Minibinder designs against a Pseudomonas DUF3077 domain-containing protein

A glutamine stood out among the leucines and isoleucines that lined the helical binding site of the target, a DUF3077 domain-containing protein from Pseudomonas.

Target sequence: MREQDAETVADVLELLTLNQEALSACIDELALHLMKTGATELHANIKCALTTLDTNAQGISSAIGLLRGHGSR

Starting binder, 94 residues: SKEEELVEMAEEILEEPSEEINDEAFEIFLEVYGDVEPAQQLKQEFEIFRELEEILEKMDPDSEQAQVLREILKLLANNLNFLAAIIANIFAAA

Backbone model:
Amino acid sequence: MREQDAETVADVLELLTLNQEALSACIDELALHLMKTGATELHANIKCALTTLDTNAQGISSAIGLLRGHGSR
Amino acid sequence: SKEEELVEMAEEILEEPSEEINDEAFEIFLEVYGDVEPAQQLKQEFEIFRELEEILEKMDPDSEQAQVLREILKLLANNLNFLAAIIANIFAAA
């Protein structure tokens, strides 16, 4: 992969991650409403899954840095 | 119903994280919830994911960049599966 193509792919991945963070924030708000309706087990499962999403997003961000670093750092 | 089938699949996805897209679940997810705004955004994520897979397939599989991209796509697939499963569970409970 050319350095220019790797930077383009990294930019796309970064945008995907930002979109996923926005979705996670919306989900967090909806999960709060589920808690108020008594769906406490579903709420706990969603919060656990959101933690996994955050962990994966951090791994993706670090790996994006590796992709860019090999091209320009 | 397709909604009930999707909820069962979503519960399995949350219990057994995967590094590969669950294509069957995702197709049903889009059929049932495709008109909802969060699902539209996730559909775009899925379509872009498929383009990145095509790029990876054309790369030298032994290159460092291909190895890094492959690992990124595994984490991204896990997140896409989770997001679809979460959205399906939320709307089914509503």

The binder met this site with its third and fourth helices, and both hydrogen-bonded to that glutamine, target Q20. All structures were predictions, and every binding outcome was inferred from them without any measurement. A script made each design by changing the parent sequence, meaning the best one so far. Changed positions always belong to the binder, and target residues are marked as such.

Design 1. N22->S/V68->A left the binder's predicted hold on the target looser than that of the parent sequence, and was dropped. In helix 4, V68 had rested on target A63 and L67, whereas alanine met target L66 and L67. Loop position 22 had no steady contact either way, so the smaller side chain at 68 seemed the likelier cause.

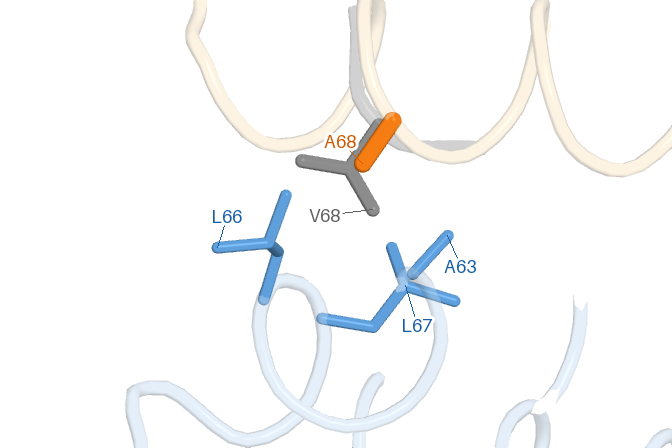
V68->A, with the old side chain in gray, the new one in orange and target A63, L66 and L67 in blue. Dashes in these pictures mark polar contacts in a single prediction; the text goes by what most predictions agree on, which may be fewer bonds.

Design 2. Next to the parent sequence, the E45->L/I48->L/L52->H variant was predicted to bind worse, and was set aside. All three positions lay in helix 3. L45 still touched target N19 and Q20 but could not hydrogen-bond to them as glutamate had. L48 stayed on target L16, and H52 put a polar ring against target V12 and L13. Any of the three could have contributed.

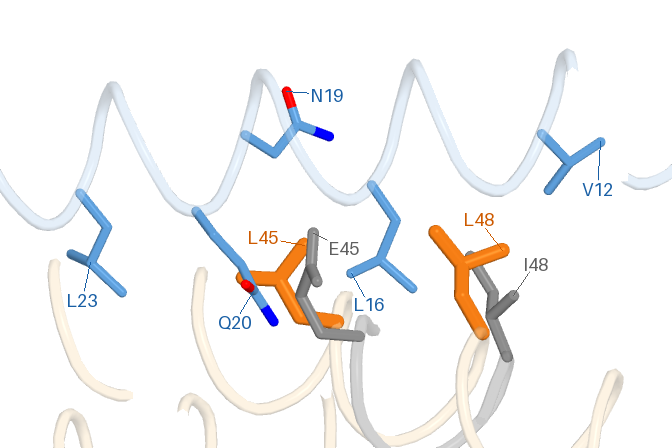
E45->L and I48->L with target V12, L16, N19, Q20 and L23.

Design 3. Following Q41->D/I90->S, the binder was expected to bind far more weakly, and the parent sequence stood. The variant could not be placed reliably on the target. Q41 had lain against target L23, and I90, near the end of helix 4, against target I27, L30, L34 and I46. A small, polar serine probably suited that greasy patch poorly, although its effect was not isolated.

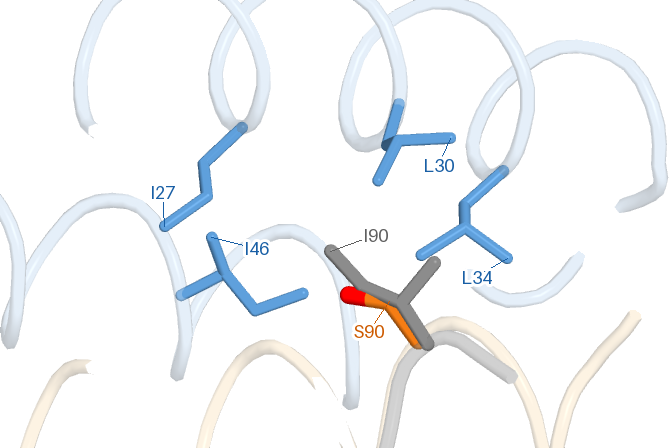
I90->S with target I27, L30, L34 and I46.

Design 4. F26->L/L76->R tightened the predicted hold, and both changes entered the parent sequence. In helix 4, L76 had only grazed the target, whereas arginine settled against target L16, presumably through its long hydrocarbon stem. Binder I72 also reached target I60, though binder E45 lost its hydrogen bonds. Position 26, in helix 2, had no steady contact but might have acted through the binder's fold.

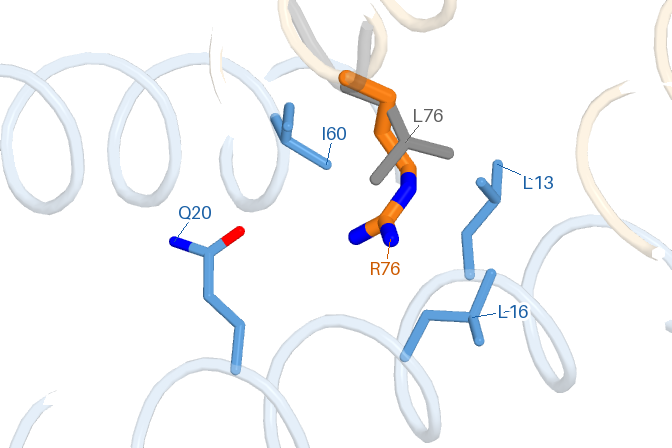
L76->R with target L13, L16, Q20 and I60.

Design 5. Compared with the parent sequence, the F82->L/N89->L variant was predicted to bind better, and it became the new parent. In helix 4, L82 kept target T52 and L53 but gave up target A49. L89 touched target L42 as asparagine had, plausibly offering a better nonpolar match. The credit could not be divided between the two.

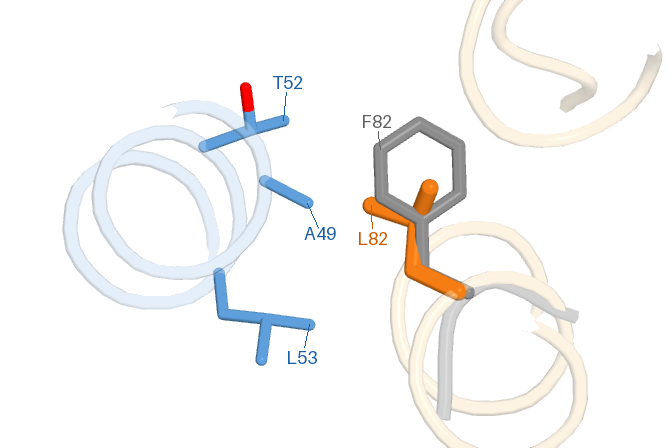
F82->L with target A49, T52 and L53.

Design 6. After Q65->L/L69->D/N79->Y, computed binding was far weaker, and the changes were discarded. No dependable complex emerged. Midway along helix 4, N79 had hydrogen-bonded to target Q20, N56 and the backbone of L53, an arrangement that bulky tyrosine was unlikely to reproduce. Leucine also removed the amide with which Q65 had bonded to the backbone of target M1, and D69 brought charge to a position near target V9 and L13.

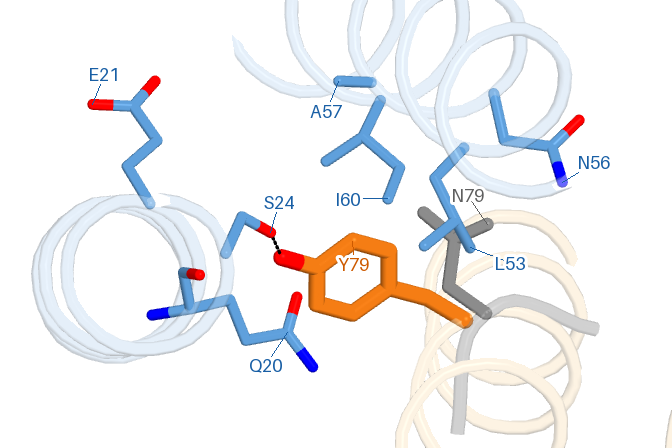
N79->Y with target Q20, L53, N56 and their neighbours.

Design 7. L75->Y/L82->Q/I86->F left the modelled hold far looser, so the parent sequence stayed. With no trustworthy placement, only the old contacts offered clues. L75 had lain over target N56, G59 and I60, and I86 among target I27, I46 and A49. Aromatic rings may have been too large for those spaces, while glutamine made position 82, beside target L53, more polar.

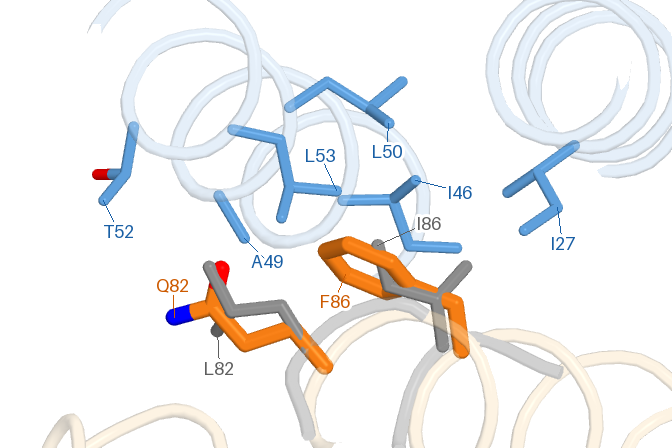
I86->F and L82->Q with target I27, I46, A49, T52 and L53.

Design 8. Next to the parent sequence, the E64->T/N78->Q variant was predicted to bind about equally well, and was not adopted. Early in helix 4, threonine lost the hydrogen bond that E64 had made to target H70. Further along, the longer Q78 formed one to target N56, which N78 had only brushed. The two effects may have cancelled, or both may have been small.

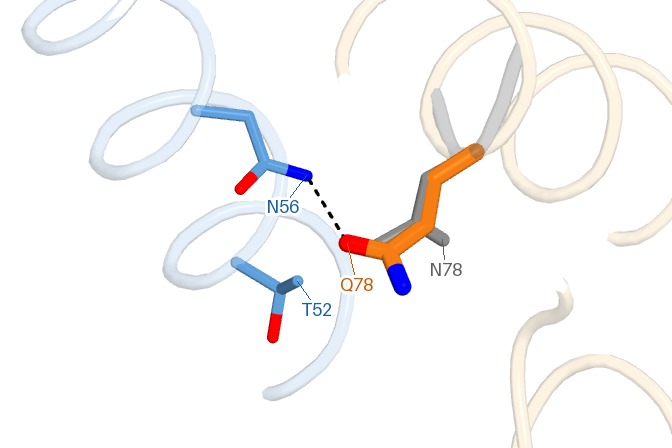
N78->Q with target T52 and N56.

Design 9. Following I21->L/I48->V/Q65->D, the binder was expected to bind more weakly, and nothing was carried forward. Loop position 21 had no steady contact, and the smaller V48 still met target L16. D65 hydrogen-bonded to target H70 in place of the backbone of target M1, and binder R76 lost a hydrogen bond to target Q20. These shifts did not single out a cause.

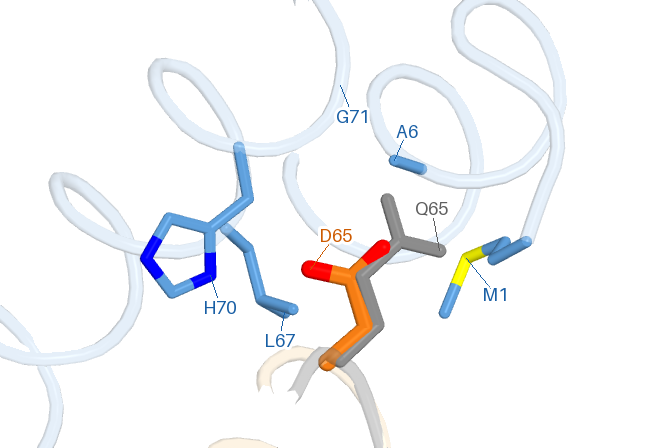
Q65->D with target M1, L67 and H70.

Design 10. Q41->E/L52->Q/R76->L made the predicted hold tighter, and this became the parent sequence. The restored L76 gave up arginine's hydrogen bond to target Q20 but nestled against target L16 and I60. Position 52 shifted from target V9 and L13 to V12, while 41 stayed peripheral. Elsewhere, binder I55 reached target V9, binder I87 reached target I27, and binder E45 regained its hydrogen bond to target N19. The gain may have come from a better overall fit.

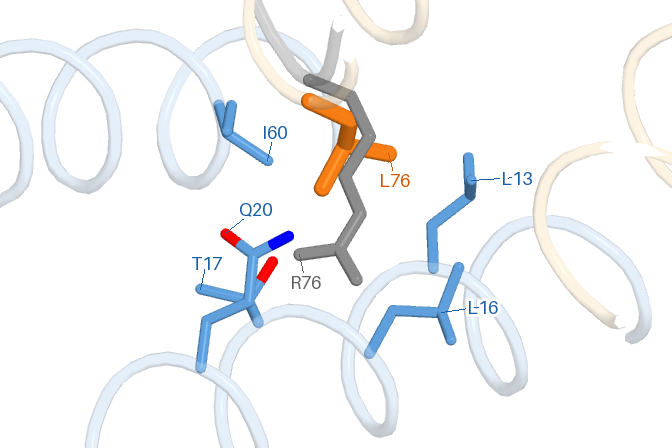
R76->L with target L13, L16, Q20 and I60.

Design 11. Against the parent sequence, the L75->F/L89->F variant was predicted to bind far worse, and was dropped. F89 stayed on target L42, while F75 kept target N56 and I60 but lost G59. A glycine leaves a shallow hollow on a helix, which leucine may have fitted better than a rigid ring did. A cost at 89 could not be excluded.

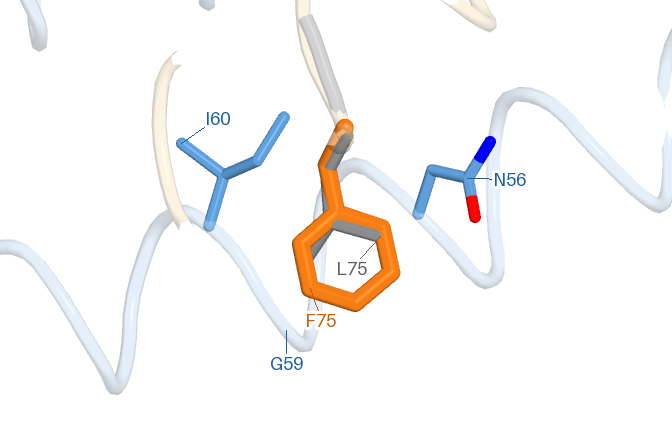
L75->F with target N56, G59 and I60.

Design 12. With F49->W/L73->A/L83->F, computed binding was weaker, and the parent sequence was retained. L83 had touched target Q20, L23 and L53, and phenylalanine spread further, onto target S24 and I27. Positions 49 and 73 remained marginal to the interface. The wider contact may have reflected crowding, or the other two changes may have disturbed the binder's own packing.

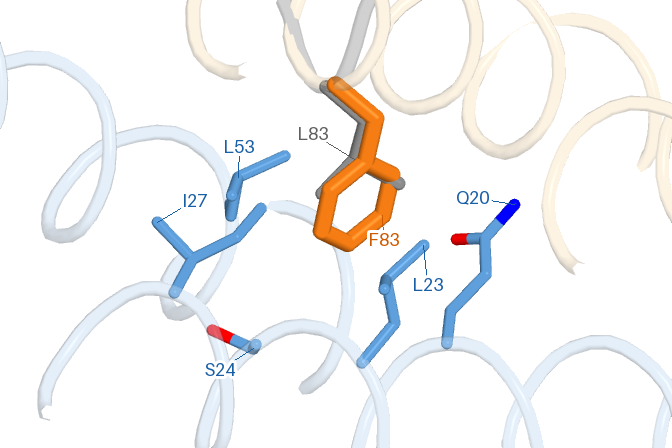
L83->F with target Q20, L23, S24, I27 and L53.

Design 13. E45->N/L76->F/N79->F left the predicted hold far looser, and was not kept. N45 preserved the hydrogen bond to target N19, and F76 added contact with target L13 and Q20. F79 lay against target Q20, L53, N56 and A57 without any of asparagine's hydrogen bonds. Covering polar groups while offering them no partner was a likely cost, though the other changes may have added to it.

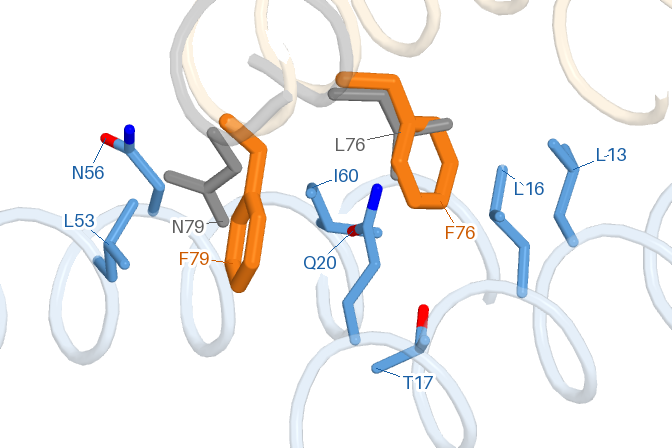
N79->F and L76->F with target L13, L16, Q20, L53, N56 and I60.

Design 14. Next to the parent sequence, the E45->H/I48->Y variant was expected to bind far worse, and was set aside. H45 traded the hydrogen bond to target N19 for bonds to target Q20 and the backbone of target L16. Y48 remained on target L16. The contacts did not explain so large a loss, though two rings on adjacent helical turns may have fitted awkwardly.

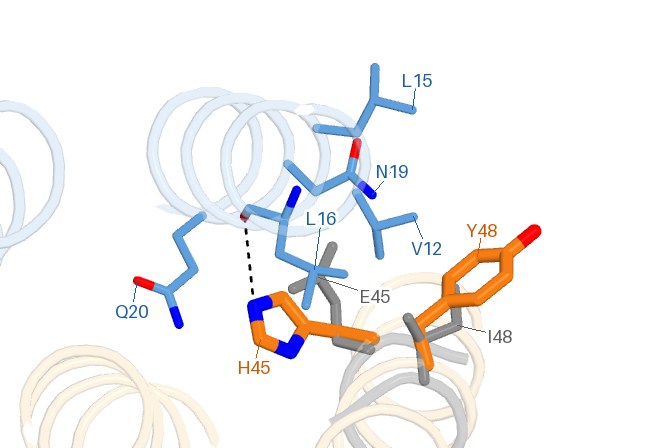
E45->H and I48->Y with target V12, L15, L16, N19 and Q20.

Design 15. Following Q65->D/A84->V, the binder was predicted to bind about as strongly as before, and the parent sequence stayed. D65 again exchanged the hydrogen bond to target M1 for one to target H70, and position 84 made no lasting contact. This suggested that aspartate was tolerated at 65, and that the loss in design 9 owed more to position 21 or 48, although the parents differed.

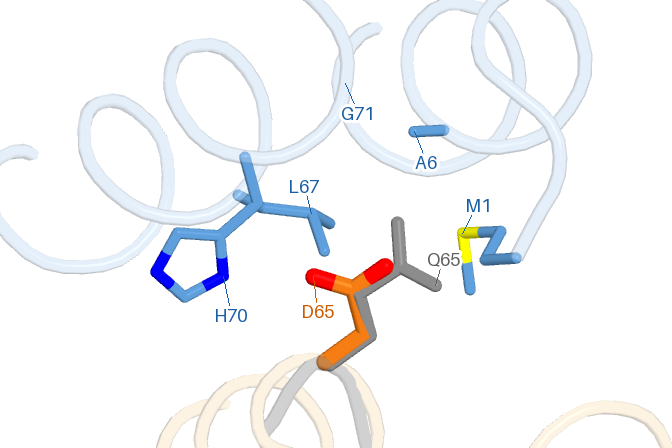
Q65->D with target M1, A6, L67, H70 and G71.

Design 16. E64->S/N79->I made the modelled hold far looser, and was discarded. S64 only skimmed target H70, on which glutamate had rested. I79 sat among target Q20, L53, N56 and A57, with asparagine's hydrogen bonds gone. Because losing the contact at 64 had been tolerated in design 8, position 79 was the likelier cause, and here aromatic bulk could not be blamed.

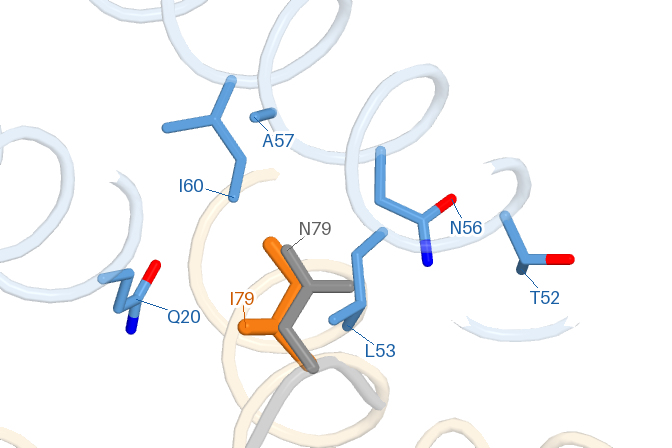
N79->I with target Q20, L53, N56 and A57.

Design 17. Compared with the parent sequence, the I48->L/L80->K variant was predicted to bind far worse, and was dropped. L48 still met target L16, and K80, like the leucine before it, hardly reached target Q20. The contacts offered no explanation. Lysine may have unsettled the binder's own nonpolar packing, though I48->L had also been part of the loss in design 2.

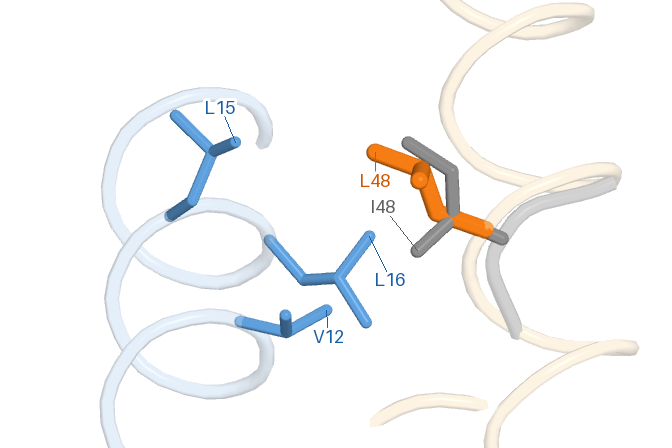
I48->L with target V12, L15 and L16.

Design 18. After V68->A/L83->R, computed binding was far weaker, and neither change was kept. A68 lost target A63, as in design 1. R83 retained leucine's neighbours, target Q20, L23 and L53, but placed a charge beside those nonpolar leucines. That mismatch may explain why the loss was larger than in design 1.

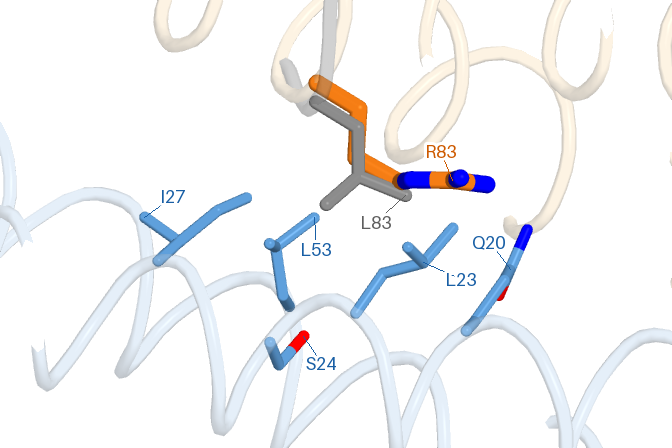
L83->R with target Q20, L23, S24, I27 and L53.

Design 10 was the best overall and was predicted to bind far better than the starting binder, with a confidently modelled interface. It carried F26->L/Q41->E/L52->Q/F82->L/N89->L, position 76 having returned to leucine.

Final sequence: SKEEELVEMAEEILEEPSEEINDEALEIFLEVYGDVEPAQELKQEFEIFREQEEILEKMDPDSEQAQVLREILKLLANNLNLLAAIIALIFAAA

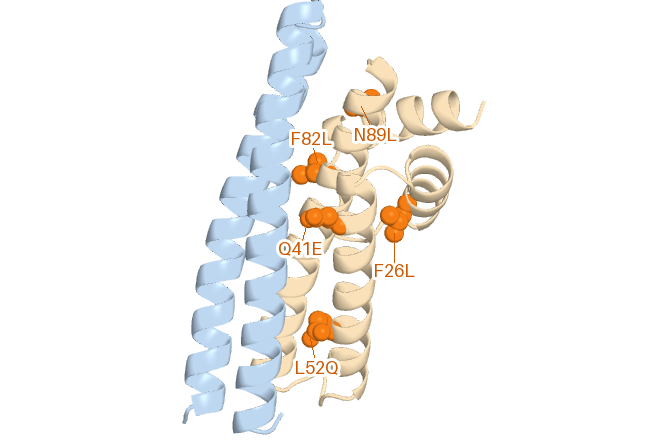
The whole final complex, with the target in pale blue, the binder in pale orange and side chains that differ from the start as orange spheres.

The predictions favored a binder whose fourth helix laid aliphatic side chains along the target: V68 and I72 by target A63 and L67, L75 and L76 by target I60, L82 and L83 by target L53, I86 and I90 by target I46, and L89 by target L42. Within that stripe they favored a small amide, N79, hydrogen-bonded to target Q20, N56 and the backbone of L53. Every design that replaced it fared far worse. On helix 3, the favored arrangement kept E45 beside target N19 and I48 on target L16, while polar replacements at 64, 65 and 78 in helix 4 appeared tolerable.

Because changes always came in groups, these preferences remained inferences. On that footing, the predictions favored avoiding nonpolar or aromatic residues at 79, rings at 75, 83 and 86, smaller side chains at 68 and 90, and charge at 69, 80 and 83.